Engineer: The target is an ASCH domain-containing protein from Phocaeicola, possibly just one domain of it: MKVLTLIIKQKWFDEIIKGNKKQEFRELRPASEKKYIEYQKDGTFDAIKFDAIRFYVGYNKNRDTALVEIKNISFLDFVDENNEMIVLKDLKTGEEYDKMDIVYDLGKVLEINGVSQ

The starting binder is this nanobody: EVQLVESGGGLVQPGGSLRLSCAASGRIYSIIAIGWFRQAPGKGRELVASISSFPWRPYYPDSVEGRFTISRDNAKRMVYLQMNSLRAEDTAVYYCAAKGINSGPNEYTYWGQGTQVTVSS

Structure prediction before any mutation:
């Protein structure tokens, strides 16, 4: 099983455990792209095919954690009021890129640790 | 819907240069890559350059040996292919193609009608 590790705020962690939060959104940036996507030989990219997300609430040693199934992985692009792609520039490298999120559809909560019940 | 129209093809001598243009129209915001393909008579389509939407990163197969450069002008909705040091074996119909944001792996689903490039003395 291939697992993605993410830090999340307690509020959103609680909503996942309750079953109210069904999707997790993460902004794609060139500095962190390798966490989420892999490039193909044809110059395109695809999502890394993770099976689950392990969420951590903060960085403390005894933090709350949960392992949550991924049902689907997709991308979401963003457009301006003229239906034109919003283009961003990475401040460190100067690279231009289209504004985009990766979206994880969440399934069953497989494990919960650190919180009683 | 994305529509792609190529232009800039023609007859050129060996060692010469051409710049192809791909004009994109319609709902272009759902595209993750635009590529240039070529097809010589009796052969399959061959990718010669692509540029992804994230980041705007070019890719070139070894077969073009650094002679081609792809670029994107988002304001004009154009993608260009600069072809230098042209050889007879570069003779082909050149196609602009686009891959949708959530399409299947390695699928270019939108295609232009093609522009002929002929390299001949």
């Amino acid at each position: 099983m291939k697992v993605l590790t993410l830090i999340i705020k307690q509020k959103w962690f609680d909503e996942i455990i309750k079953g109210n939060k069904k999707q997790e959104f993460r902004e794609l940036r060139p500095a962190s792209e390798k966490k989420y996507i892999e490039y193909q030989k044809d110059g395109t990219f695809d999502a890394i095919k993770f099976d689950a997300i392990r969420f951590y609430v903060g960085y403390n040693k005894n933090r709350d954690t949960a392992l949550v199934e991924i049902k689907n992985i997709s991308f979401l692009d963003f457009v301006d009021e003229n239906n034109e792609m919003i283009v961003l520039k990475d401040l460190k490298t100067g690279e231009e890129y289209d504004k985009m999120d990766i979206v994880y559809d969440l399934g069953k909560v497989l494990e919960i640790n650190g919180v009683s019940q | 819907e994305v529509q792609l129209v190529e232009s800039g093809g023609g007859l050129v001598q060996p060692g010469g240069s051409l710049r192809l243009s791909c004009a994109a129209s319609g709902r272009i915001y759902s595209i993750i890559a635009i590529g240039w393909f070529r097809q010589a008579p009796g052969k399959g389509r061959e990718l010669v350059a692509s540029i992804s939407s994230f980041p705007w990163r070019p890719y070139y197969p070894d077969s073009v040996e650094g002679r081609f450069t792809i670029s994107r002008d988002n304001a004009k909705r154009m993608v260009y292919l600069q072809m230098n040091s042209l050889r007879a074996e570069d003779t082909a119909v050149y196609y602009c193609a686009a891959k949708g944001i959530n399409s299947g792996p390695n699928e270019y689903t939108y295609w232009g009608q093609g522009t002929q490039v002929t390299v001949s003395s």

How does it sit?

Analyst: Every structure and outcome here is predicted, not measured. Numbering runs sequentially along each chain, without an antibody scheme. In the binder's CDR2, F54 nestles among target residues including L28, I37, F45 and Y97, while W56 lies against target V87. Binder R57, R72 and R77 form salt bridges with acidic side chains, and CDR1 and CDR3 cover the target around T44, F45, F75 and D77.

Engineer: Suppose Y29->N/K99->M/I101->Y goes into the binder. What happens to binding?

Analyst: Little change is predicted, so the starting design remains the current lead. In CDR1, N29 gives up target V79 and M85. In CDR3, M99 loses the salt bridge to target D46, while Y101 packs against that aspartate and hydrogen-bonds to target K49. Gains may offset losses.

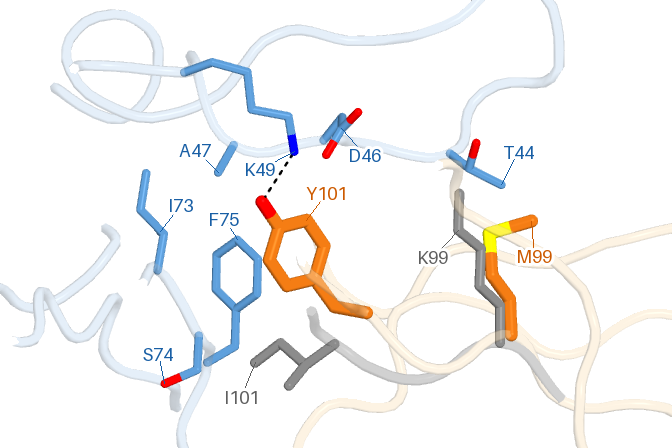
I101->Y and K99->M, with the old binder laid onto the new pose, old side chains gray, new ones orange, and target residues including T44, D46, K49 and F75 blue. Throughout, dashed lines are the polar contacts of just the one model drawn; some don't hold up in repeat predictions, and the text doesn't count them.

Engineer: Is binding enhanced by W56->E?

Analyst: No, it is predicted to diminish, and the mutation is dropped. The CDR2 tryptophan rests on target V87 and E96 and hydrogen-bonds to D98. With glutamate, no reliable pose emerges. Plausibly, this acidic patch disfavors trading a ring for a negative charge.

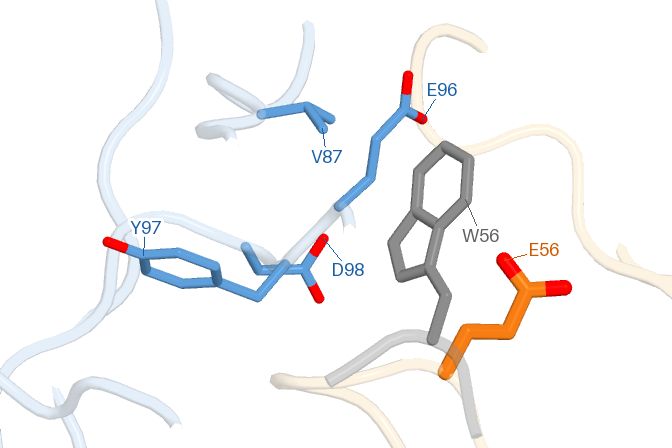
W56->E beside target V87, E96, Y97 and D98.

Engineer: Does Y59->F compromise binding relative to the current lead?

Analyst: No, it is predicted to match the lead, which stays. This CDR2 ring still lies along target K41, D42 and G43. Only the hydroxyl's hydrogen bond to the K41 backbone disappears, suggesting that bond adds little.

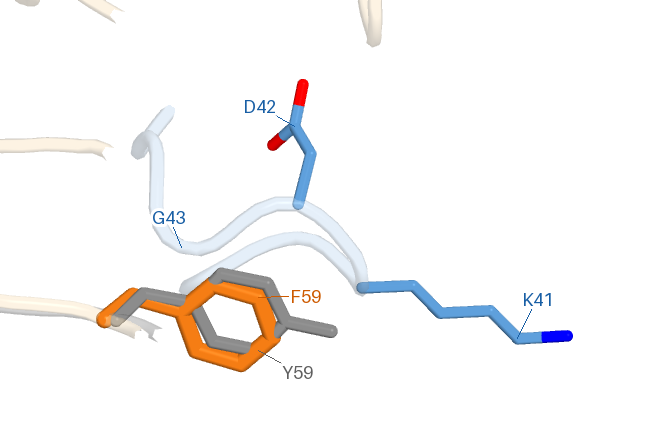
Y59->F beside target K41, D42 and G43.

Engineer: Would P55->W hurt the binder's grip?

Analyst: No, predicted binding improves, and this becomes the current lead. The CDR2 proline reaches only target E95, whereas tryptophan also covers P30, E33, E96 and Y97 and hydrogen-bonds to E33. The broad ring seems to use surface that proline leaves bare, outweighing lost contacts such as those of binder L47 and S50 with target D42.

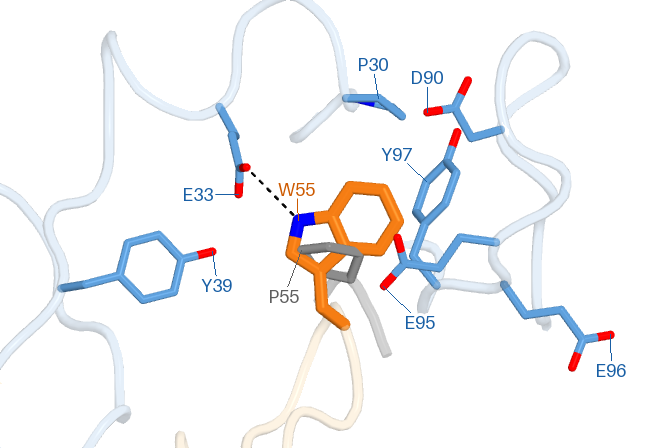
P55->W among target P30, E33, E95, E96 and Y97.

Engineer: Suppose S50->D/F54->Y/I101->G comes next. What happens?

Analyst: Predicted binding weakens greatly, with no dependable pose, so the lead stands. Binder D50 would put a negative charge near target D42, Y54 adds a hydroxyl to the hydrophobic patch around target L28 and F45, and G101 removes a side chain lying against target F75. This step cannot separate those possible causes.

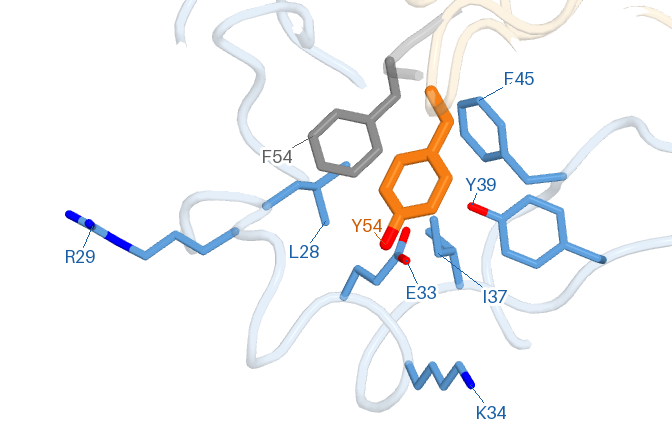
F54->Y, with the variant laid onto the earlier design's pose, near target L28, R29, I37 and F45.

Engineer: Does I28->K/S30->H/W56->H enhance binding?

Analyst: No, predicted binding is essentially unaltered, and the lead stays. Binder position 28 only grazes target D77 either way, and H30 loses serine's hydrogen bonds to the target F75 backbone. Binder H56 keeps the packing against target V87 and the hydrogen bond to D98, so a smaller ring may serve where glutamate does not.

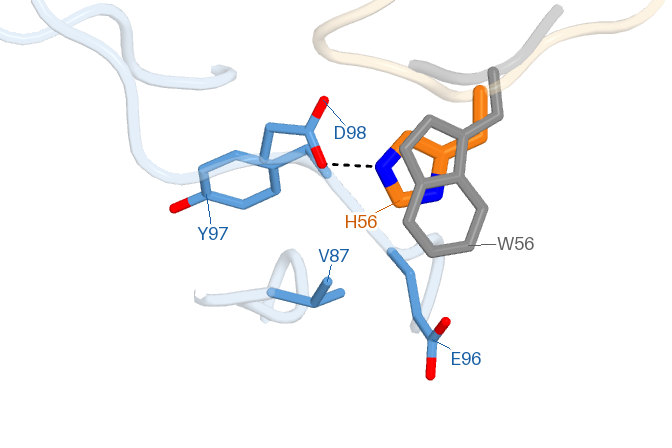
W56->H beside target V87, Y97 and D98.

Engineer: Does I101->R compromise binding?

Analyst: Yes, severely in the prediction, and it is dropped. In the lead, this CDR3 isoleucine sits against target A47, I73, S74 and F75. The arginine variant has no trustworthy pose, so I can only infer that a long, charged side chain suits this largely nonpolar spot poorly, despite acidic residues nearby.

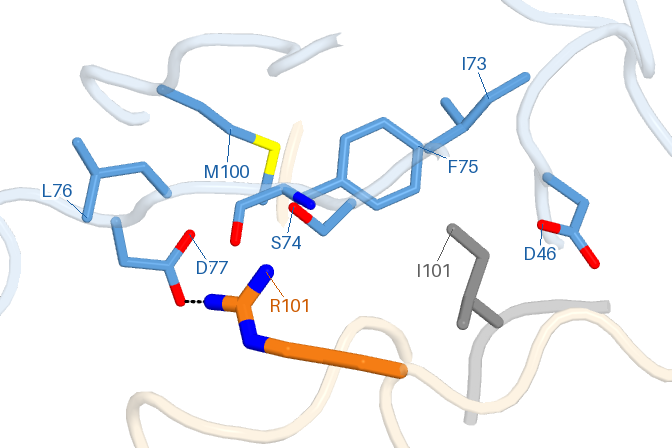
I101->R near target D46, I73, F75 and D77.

Engineer: Would S52->T hurt the grip?

Analyst: No, binding is expected to hold steady, and the lead keeps serine. Threonine retains this CDR2 position's contact with target F45 and adds T44. There appears to be room for the methyl group, but little reward.

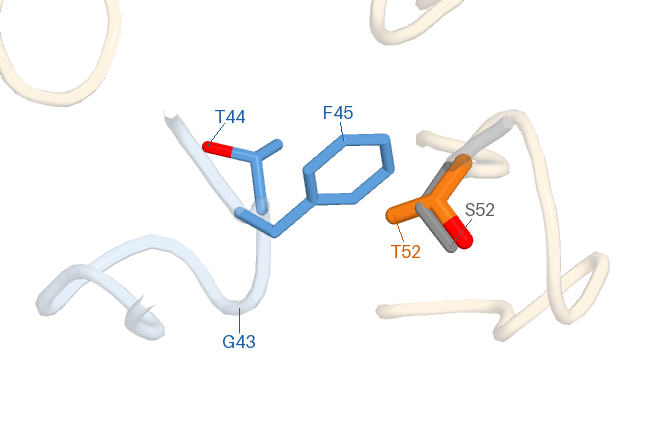
S52->T beside target G43, T44 and F45.

Engineer: Suppose the binder takes S30->E/I32->V/G104->R. What follows?

Analyst: Binding is predicted to weaken, so none is carried forward. In CDR1, E30 loses the hydrogen bonds to target F75, and the shorter V32 no longer reaches target D46. CDR3 position 104 merely brushes target Q40 before and after. The CDR1 losses look the likelier cause, though neither is isolated.

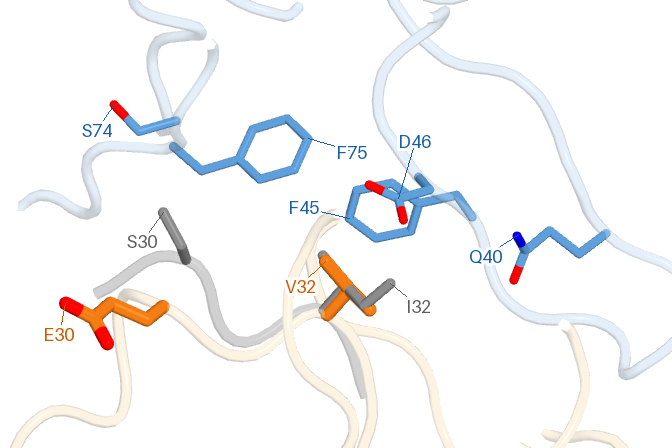
I32->V and S30->E near target F45, D46, S74 and F75.

Engineer: Is binding enhanced by I32->N/W55->F/Y108->W?

Analyst: Yes, predicted binding is enhanced, and all three enter the current lead. Binder N32 adds a hydrogen bond to the target F45 backbone. Binder F55 keeps target P30, E33 and Y97, leaving E95 and E96 and gaining R29. In CDR3, where tyrosine hardly meets target T44, W108 packs against it and hydrogen-bonds to target D42. The pose also shifts, bringing binder S30 to target D77, so no single mutation earns the credit.

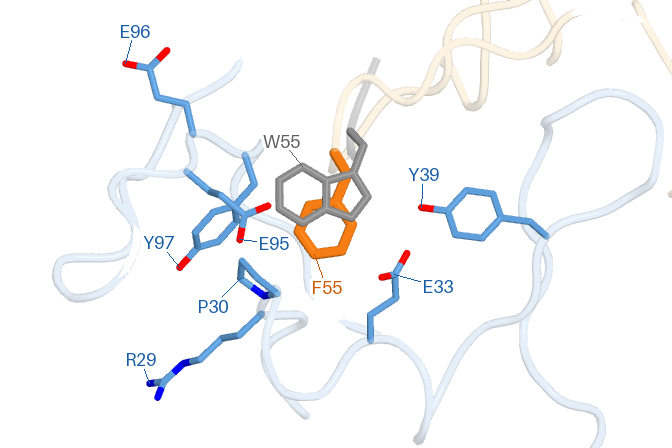
W55->F among target R29, P30, E33 and Y97.

Engineer: Does S30->D/R57->K/N102->L compromise binding against that lead?

Analyst: Yes, modelled binding weakens, and the set is dropped. Binder D30 puts a negative charge close to target D77, and L102 in CDR3 loses asparagine's hydrogen bond to the target F75 backbone. In CDR2, K57 keeps the salt bridge to target E33 but loses the hydrogen bond to Y39. Repulsion and missing bonds could both contribute.

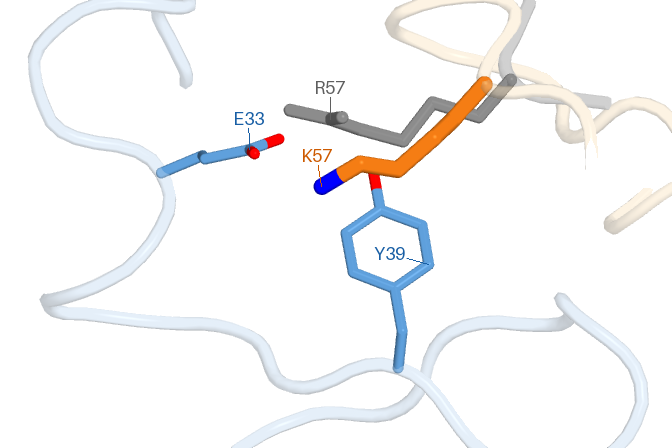
R57->K beside target E33 and Y39.

Engineer: Would S52->G hurt the grip?

Analyst: Yes, it is predicted to weaken binding, so serine stays. That serine only skims target Y39, G43 and F45, so its own contacts explain little. With glycine, binder F54, W56 and R57 each lose an interaction, perhaps because CDR2 becomes more flexible. That would fit threonine being tolerated.

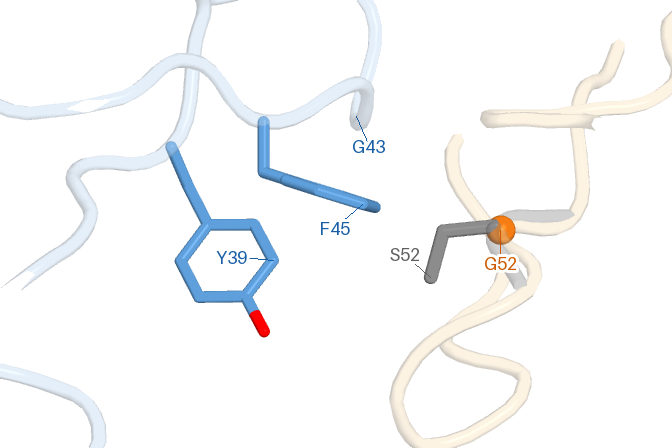
S52->G near target Y39, G43 and F45.

Engineer: Suppose N32->D is introduced. What happens to binding?

Analyst: It is expected to weaken sharply, and asparagine stays. Aspartate still touches target F45 but loses the hydrogen bond to its backbone. An amide can donate that bond, whereas a carboxylate cannot. Since earlier leads manage with isoleucine here, the cost of burying a charge may matter more than the bond alone.

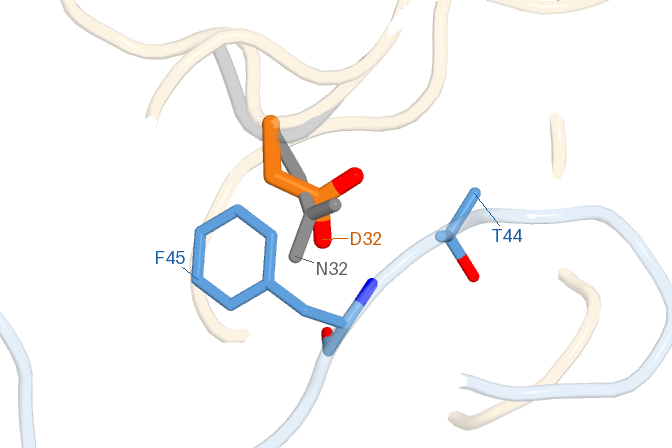
N32->D beside target T44 and F45.

Engineer: Is binding enhanced by F54->P?

Analyst: Yes, the prediction improves, making this the current lead. Proline keeps target L28, F45 and M100 and the backbone hydrogen bond with D98. Its binder neighbor F55 now reaches target L28 and I37, and binder S53 hydrogen-bonds to target D98. Proline may stiffen the loop while making room for the adjacent ring.

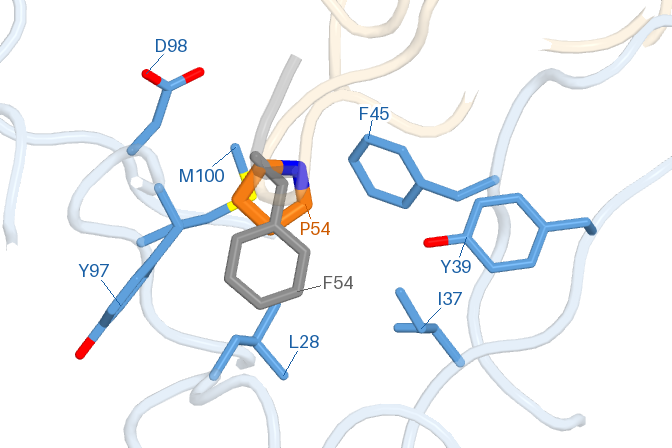
F54->P among target L28, I37, F45, D98 and M100.

Engineer: Does S30->T compromise binding?

Analyst: Yes, predicted binding falls steeply, so serine is kept. It hydrogen-bonds to target D77 through both backbone and side chain, while threonine scarcely reaches that residue. Branching may spoil the geometry in this pose. The tolerated histidine belongs to a combined step before the pose shift.

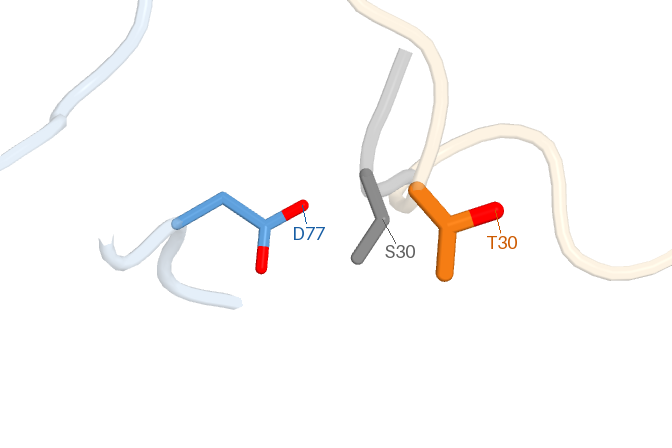
S30->T beside target D77.

Engineer: Would N106->Q hurt the grip?

Analyst: No, modelled binding holds steady, and the lead is unchanged. Either amide at this CDR3 position makes only glancing contact with target D42, so the extra length apparently offers nothing.

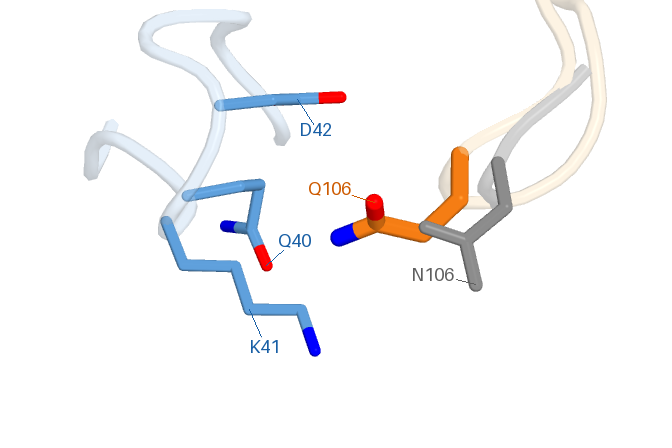
N106->Q near target Q40, K41 and D42.

Engineer: Suppose Y59->R is introduced. What happens?

Analyst: Predicted binding becomes much weaker, and tyrosine stays. Arginine touches target Y39 and G43 but abandons K41 and D42, and binder S53, F55 and W56 lose contacts too. Since phenylalanine is tolerated here, the flat ring's packing seems more important than the hydrogen bond.

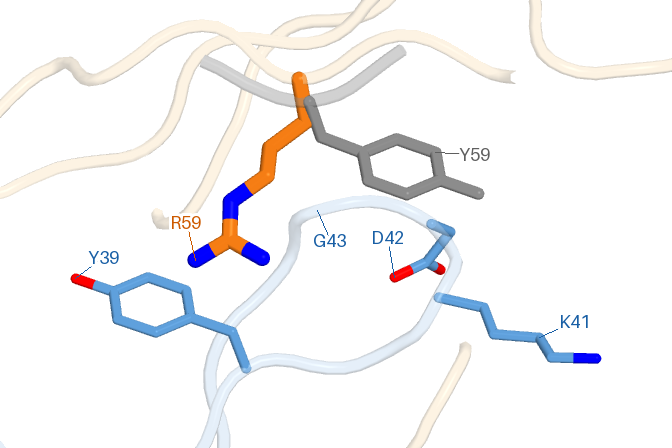
Y59->R beside target Y39, K41, D42 and G43.

Engineer: Which design comes out best overall?

Analyst: The one carrying I32->N/F54->P/P55->F/Y108->W, predicted to bind far better than the start, with a confidently modelled interface: EVQLVESGGGLVQPGGSLRLSCAASGRIYSINAIGWFRQAPGKGRELVASISSPFWRPYYPDSVEGRFTISRDNAKRMVYLQMNSLRAEDTAVYYCAAKGINSGPNEWTYWGQGTQVTVSS

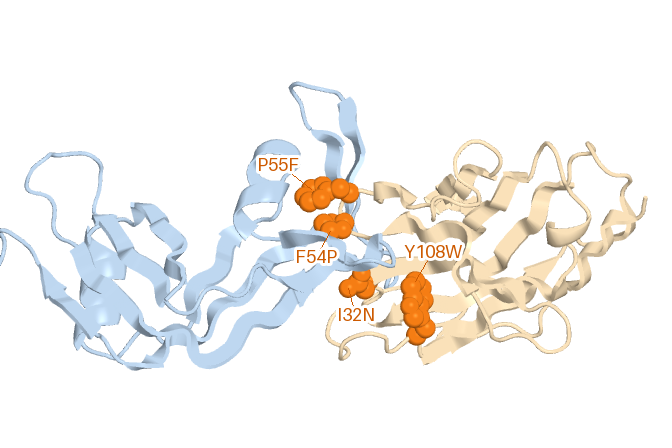
The whole final complex, target pale blue and binder pale orange, with side chains that differ from the start as orange spheres.

Engineer: What does this target want from a binder?

Analyst: The predictions favor a CDR2 with compact proline at 54 and an aromatic ring at 55, together covering the target patch around L28, P30, I37, F45 and Y97. They also favor rings at binder 56 and 59, and serine or threonine at 52. Binder arginines 57, 72 and 77 pair with target E33, E95, D98 and E84, though no step isolates their value.

Outside CDR2, the favored design has serine at 30 bonding to target D77, neutral amides at 32 and 102 bonding to target backbone, isoleucine at 101 against target F75, and tryptophan at 108 over target D42 and T44. The evidence for binder 102 and 108 comes only from combined mutations.

In the binder, the predictions argue against acidic side chains at 32 and 56, and probably 30, as well as threonine at 30, glycine at 52, and arginine at 59 or 101. Although this target surface is rich in acidic residues, positive charge appears to be no substitute for close packing.